Client: The target is the bacterial immunity protein Imm1, or possibly one domain of it: MSQPWVILTRRYGGDTRSPSVAQLAEAVAELYHEILPGMTENDYAEHGAASLCHGFDDGPMYVLEVDRLREVTWEEWGDQDYEQELAPPRRMREVTEDQALRLWSWLAEGQIDRVRSLPWE

The starting nanobody is: QVQLVESGGGSVQAGGSLRLSCAASGKTSNPANYGWFRQAPGKEREGVAALRTDDGSTYYADSVKGRFTVSLDNAKNTVYLQMNSLKPEDTALYYCAAARRVTSNILNADSYNYWGQGTQVTVSA

Predicted complex (target, then binder):
């Protein structure tokens, strides 16, 4: 039986396997509230988003990316190398901090059908 | 699988221009992002310019803004980097990259799954 894995990649890099709810909340908060002196729009193009992946060793991988502009992108892949697209990417805009944390929490818990069924654009 | 082949590199004096090309091919759908990266000896690979294929938006590193222009010819699946007003500091191996994943981290090399072999640009004083 394929073992699931969950990895959080924060906006400045670094992977956290099996992140806690507190770690997910911290990652959303830094996207939504952190302002670093001296950063430009292009620096945000390098570090403007964080993602949570829920995947299976030989199976699908599901990705939620949250960015500093409060947009969330949902992707479904058949592999870990982004070779097999299982569905077109979906987007949600004006996502609040609490909503973003809830989405990531559902994905971390493996509630794929719940995330998929939301009113994506 | 996406295959990327760069061309157009070479040597030029400061103030000159070069145009890099990156021909993309493969049996899968078009990438979501194209990017140009460069690496000078002893330095980390850095993002130079990038383009989102869904809406054509472009992004540039601060060091090249106003001098470099990235563009895409969808009919030829070819990405270009027009480099004007070149400086010796632009000397580097230039890589074309593509990502199938949609991402807002478009100038981050870790967001890209497909890479060309690179083409050398040398700018002499």
């Amino acid at each position: 039986m394929s073992q699931p894995w969950v990895i959080l990649t924060r906006r400045y890099g670094g992977d956290t396997r099996s992140p806690s709810v507190a770690q997910l909340a911290e990652a959303v908060a830094e996207l939504y509230h952190e302002i670093l002196p001296g950063m430009t729009e292009n620096d945000y193009a390098e570090h403007g988003a964080a993602s949570l992946c829920h995947g299976f060793d030989d199976g699908p991988m599901y990705v939620l990316e949250v960015d500093r502009l409060r947009e969330v992108t949902w992707e479904e892949w058949g592999d870990q190398d982004y070779e097999q697209e299982l569905a077109p990417p979906r987007r949600m805009r004006e996502v609040t901090e609490d909503q973003a944390l809830r989405l990531w929490s559902w994905l971390a818990e493996g509630q794929i059908d719940r995330v998929r069924s939301l009113p994506w654009e | 699988q996406v295959q990327l082949v760069e061309s157009g590199g070479g040597s030029v004096q400061a103030g000159g221009s070069l145009r890099l090309s990156c021909a993309a091919s493969g049996k899968t759908s078009n990438p979501a992002n194209y990017g140009w990266f460069r690496q000078a000896p002893g330095k980390e690979r850095e993002g130079v310019a990038a383009l989102r294929t869904d809406d054509g938006s472009t992004y540039y590193a601060d060091s090249v803004k106003g001098r470099f222009t990235v563009s895409l010819d969808n009919a030829k699946n070819t990405v270009y980097l027009q480099m004007n007003s070149l400086k010796p500091e632009d000397t580097a191996l230039y890589y074309c990259a593509a990502a199938r994943r949609v991402t807002s981290n478009i100038l981050n090399a870790d967001s890209y799954n497909y890479w060309g072999q690179g083409t050398q640009v040398t700018v002499s004083a």

Where is its site?

Consultant: Numbering each chain sequentially, the nanobody's CDR3 loop covers target A45 to A49, acidic strand residues E65, D67 and E75, and aromatics W77 and Y82. All structures and outcomes here are computed, not measured. Each step modifies the parent, the best design so far, and only improvements carry forward.

Client: What about S to N at position 104, N to F at 105 and Y to H at 114?

Consultant: They are predicted to destabilize the complex greatly. Binder S104 hydrogen-bonds to target D67, N105 to the G48 and A49 backbone, and Y114 to E83. The variant has no reliable placement, perhaps partly because phenylalanine lacks asparagine's polar amide.

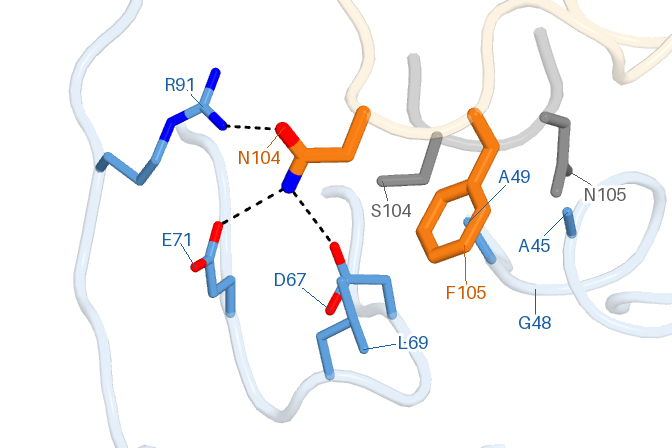
Replacements S to N at 104 and N to F at 105 near target G48, A49 and D67, with old side chains gray, new ones orange and target residues blue. These views use one predicted model apiece and draw its polar contacts as dashes; the text follows the consensus of the predictions, so the two can differ.

Client: And R to W at position 52, R to F at 100 and N to L at 105?

Consultant: Predicted binding is far worse. Binder R100 and N105 hydrogen-bond to the target backbone, which hydrophobic side chains cannot do, though the new contacts are uncertain.

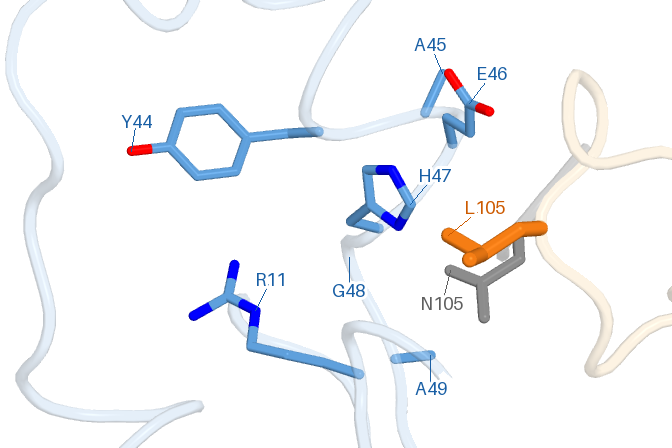
N to L at 105, overlaid on the parent near target E46 and A49.

Client: R to P at position 52 with N to F at 113?

Consultant: That is computed to be very unfavorable. Binder R52 lies near target R91, and N113 only grazes D81 and Y82. These contacts explain little, and no dependable pose emerges.

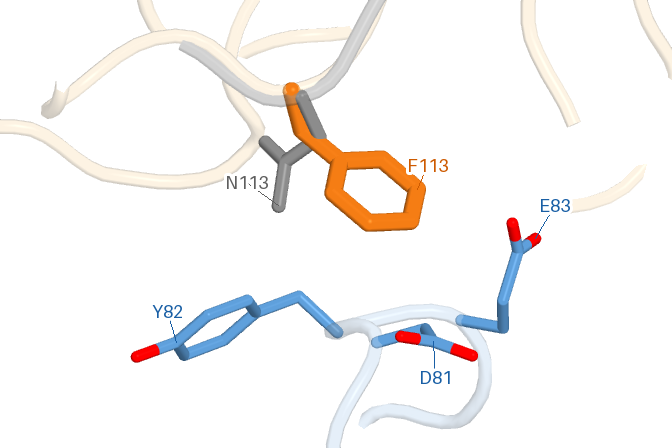
N to F at 113, overlaid near target D81 and Y82.

Client: How about I to P at position 106 and N to T at 108?

Consultant: They are expected to hurt badly, leaving the pose unresolved. Binder I106 bonds backbone to backbone with target A45, and N108 bonds to E46. Proline, lacking an amide hydrogen, may disrupt that pairing.

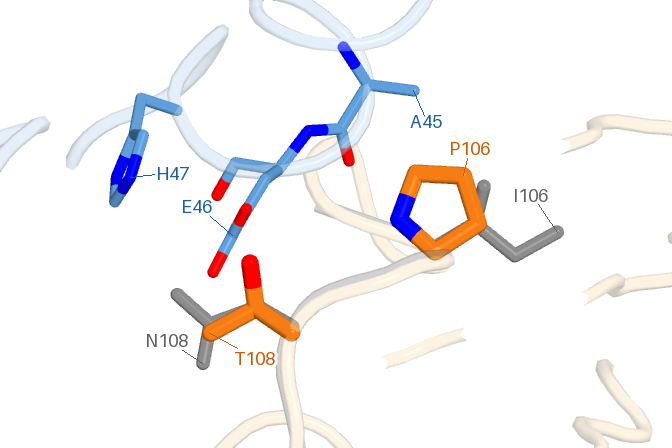
I to P at 106 and N to T at 108, overlaid near target A45 and E46.

Client: R to N at position 100, T to S at 103 and N to Q at 113?

Consultant: This variant is predicted to bind better and becomes the parent. Binder N100 keeps the bond to target Y82's backbone, S103 keeps the one to E65, and both N100 and Q113 now rest against Y82. That packing may outweigh binder V102's lost contacts with target E75 and P89.

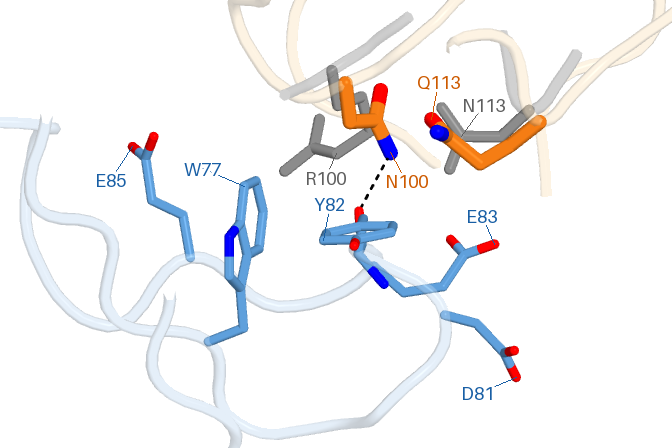
R to N at 100 and N to Q at 113 beside target W77 and Y82.

Client: Y to F at position 59, S to P at 103 and L to D at 107?

Consultant: By the score, that is far inferior, with no trustworthy pose. Proline removes the hydroxyl available to target E65, and aspartate probably suits target A45's methyl group less than leucine does.

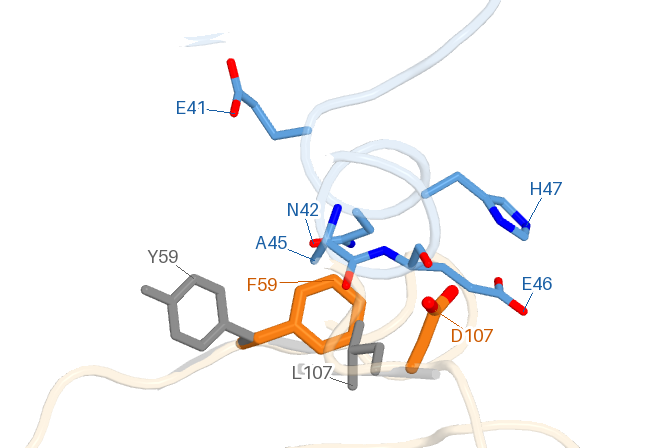
Y to F at 59 and L to D at 107, overlaid near target A45.

Client: R to K at position 101, S to V at 103 and L to F at 107?

Consultant: Predicted binding is worse. Binder K101 still touches target Y82 but lacks arginine's salt bridges to E65 and E75, and V103 loses the E65 bond. Binder F107 preserves the A45 contacts, so the polar losses seem likelier causes.

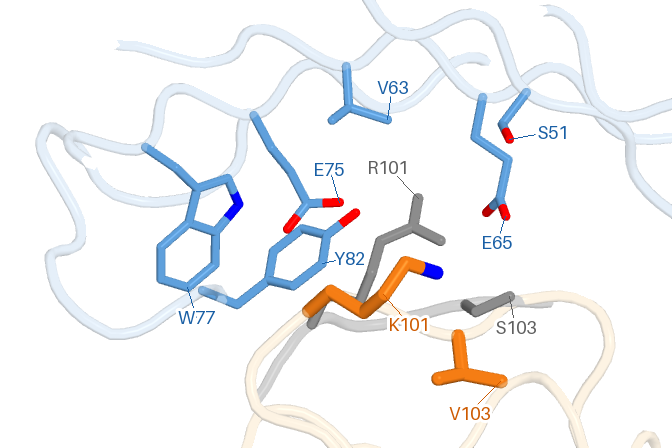
R to K at 101 and S to V at 103 near target E65 and E75.

Client: Suppose N to R at position 100 comes with V to R at 102.

Consultant: The pair is expected to hurt greatly, and its placement is unclear. The starting design tolerates R100, so suspicion falls on position 102, where a long cation replaces a valine just brushing target E65 and E75.

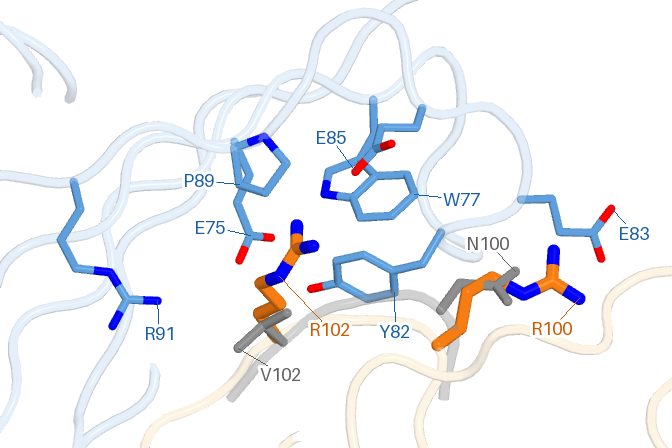
N to R at 100 and V to R at 102 near target E75 and Y82.

Client: S to A at position 104, L to S at 107 and N to D at 108?

Consultant: These are computed to be strongly unfavorable. Binder A104 loses the hydrogen bond to target D67, S107 trades A45 for E46's backbone, and D108 loses steady contact, possibly repelled by E46.

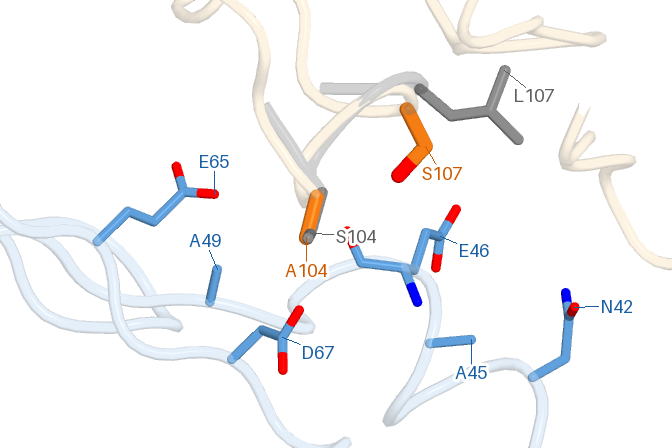
S to A at 104 and L to S at 107 near target D67 and A45.

Client: What of R to H at position 101 and I to A at 106?

Consultant: Together they are predicted to stabilize the complex, giving a new parent. Binder H101 lies against target W77 and Y82 without arginine's salt bridges, while A106 keeps the A45 backbone bond. Binder D55 gains a salt bridge to target R91, and Y59 meets A45. Smaller side chains may let CDR2 settle closer.

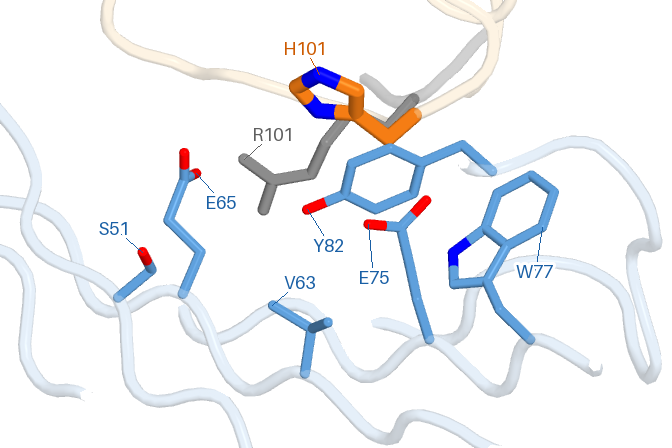
R to H at 101 beside target W77 and Y82.

Client: H to N at position 101, S to R at 103 and S to V at 104?

Consultant: Much worse binding is predicted, with no settled pose. Losing the ring against target W77 and Y82, and binder S104's hydroxyl beside target E65, could both matter.

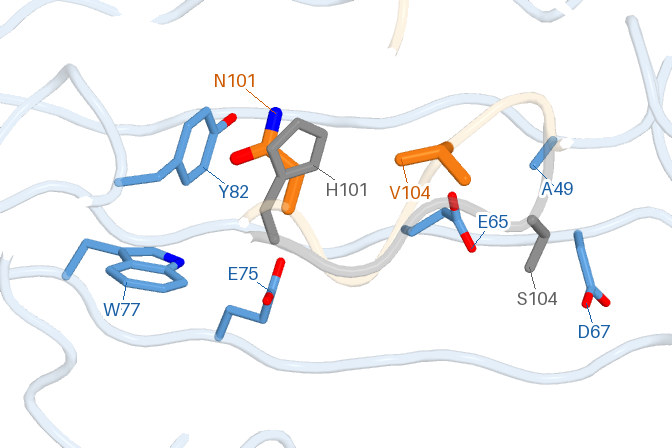
H to N at 101 and S to V at 104, overlaid near target W77 and E65.

Client: K to Y at position 27, H to Y at 101 and N to Y at 108?

Consultant: That step is far inferior by the score. Binder K27 has no lasting contact, so bulk at 101 or 108 may crowd target W77 or E46, though the new geometry is uncertain.

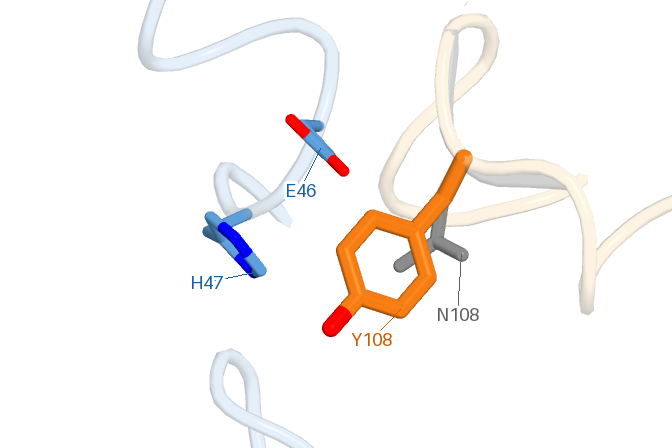
N to Y at 108, overlaid near target E46 and H47.

Client: And H to R at position 101 with N to Y at 108?

Consultant: They are predicted to destabilize the complex markedly. Binder R101 regains its salt bridges, while Y108 touches target E46 and H47 without asparagine's bond to the E46 backbone, suggesting that bond matters.

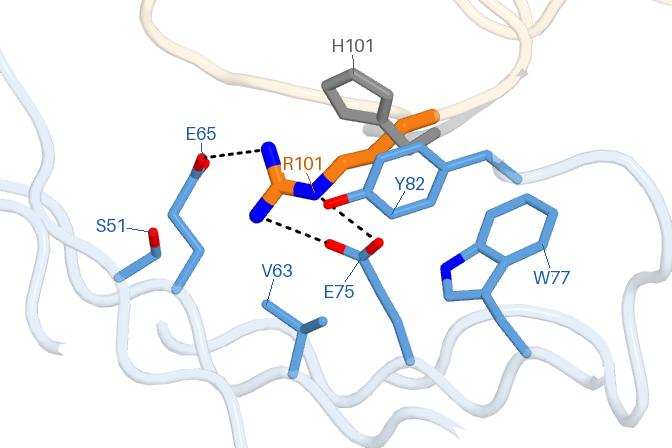
H to R at 101 near target E65 and E75.

Client: D to E at position 55, H to R at 101 and N to R at 108?

Consultant: The combination is computed to be unfavorable. Binder E55 keeps the bridge to target R91, R101 gains E65 but leaves W77, and R108 bonds to R11's backbone instead of E46's. Those exchanges apparently do not pay.

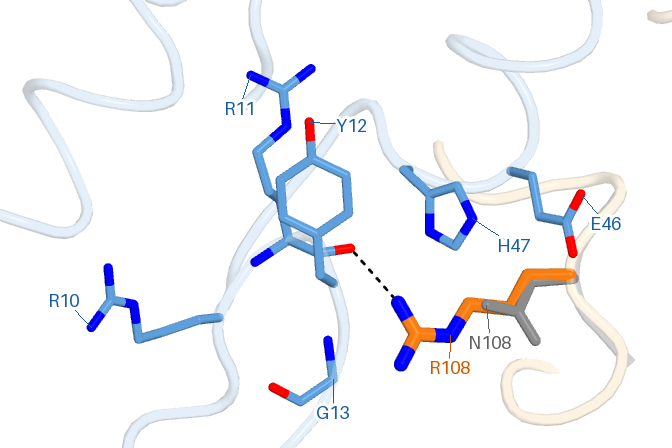
N to R at 108 near target R11 and E46.

Client: D to E at position 55, N to D at 100 and S to R at 104?

Consultant: These are expected to hurt severely, and no clear pose results. Arginine may not fit where serine bonds to target E65, and binder D100 adds negative charge near target D81 and E83.

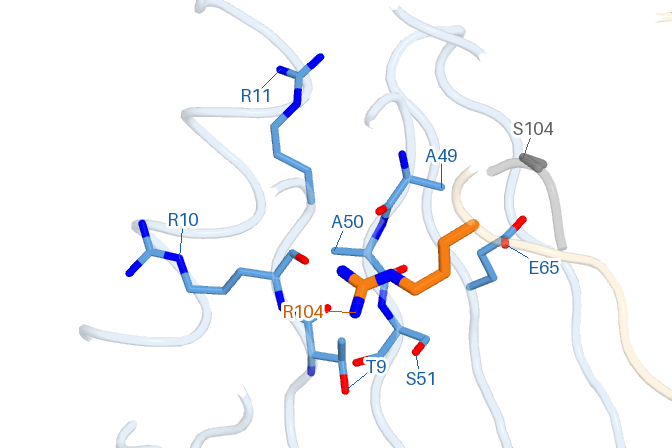
S to R at 104, overlaid near target A49 and E65.

Client: D to E at position 55, N to R at 100 and V to L at 102?

Consultant: The variant is predicted to bind far worse. Binder V102 nestles against target T73, E75 and P89. Leucine may be too long there, but its contacts cannot be assigned.

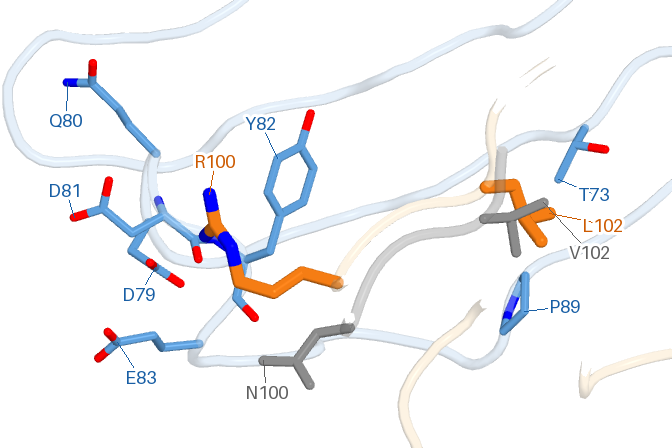
N to R at 100 and V to L at 102, overlaid near target Y82 and P89.

Client: R to H at position 52 and N to H at 105?

Consultant: The computed effect is highly unfavorable, with placement in doubt. Any eased repulsion from target R91 appears insufficient, and histidine may not reproduce asparagine's bonds to target G48 and A49.

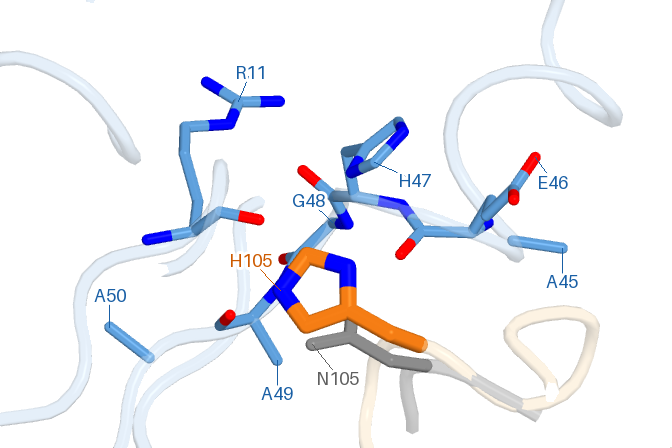
N to H at 105, overlaid near target G48 and A49.

Client: R to N at position 52, V to K at 102 and N to D at 108?

Consultant: Strong destabilization is predicted, without a credible pose. The new charges may spoil valine's packing against target P89 and asparagine's bond to E46.

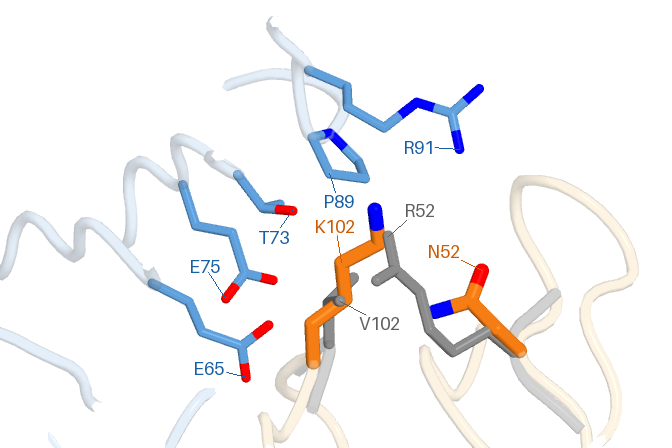
R to N at 52 and V to K at 102, overlaid near target R91 and P89.

Client: Which design is best overall?

Consultant: The one carrying N100, H101, S103, A106 and Q113, which has a confidently modelled interface and is predicted to bind better than the start: QVQLVESGGGSVQAGGSLRLSCAASGKTSNPANYGWFRQAPGKEREGVAALRTDDGSTYYADSVKGRFTVSLDNAKNTVYLQMNSLKPEDTALYYCAAANHVSSNALNADSYQYWGQGTQVTVSA

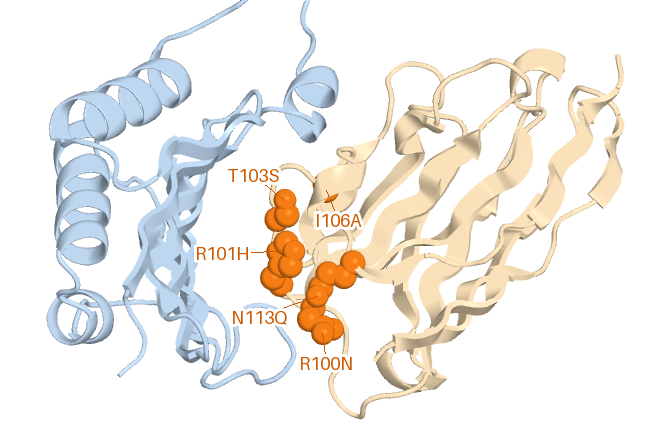
The final complex, with the target pale blue, the binder pale orange and replaced side chains as orange spheres.

Client: What does this target want from a binder?

Consultant: The predictions favor a compact CDR3 that pairs with the target backbone and covers its aromatics. Binder N100, H101 and Q113 meet target Y82, with H101 also on W77. Small hydrophobic V102 suits target T73 and P89, and S104 offers a hydroxyl to E65. Binder A106 and L107 hold target A45 through their backbones, while the amides N105 and N108 suit the backbone from E46 to A49. Outside CDR3, acidic D55 pairs with target R91.

They disfavor proline in this loop, bulk at 102, 104, 105 or 108, and acid at 107 or 108. Added positive charge is no dependable gain, despite the acidic site. Since replacements always come in groups, each individual preference remains an inference.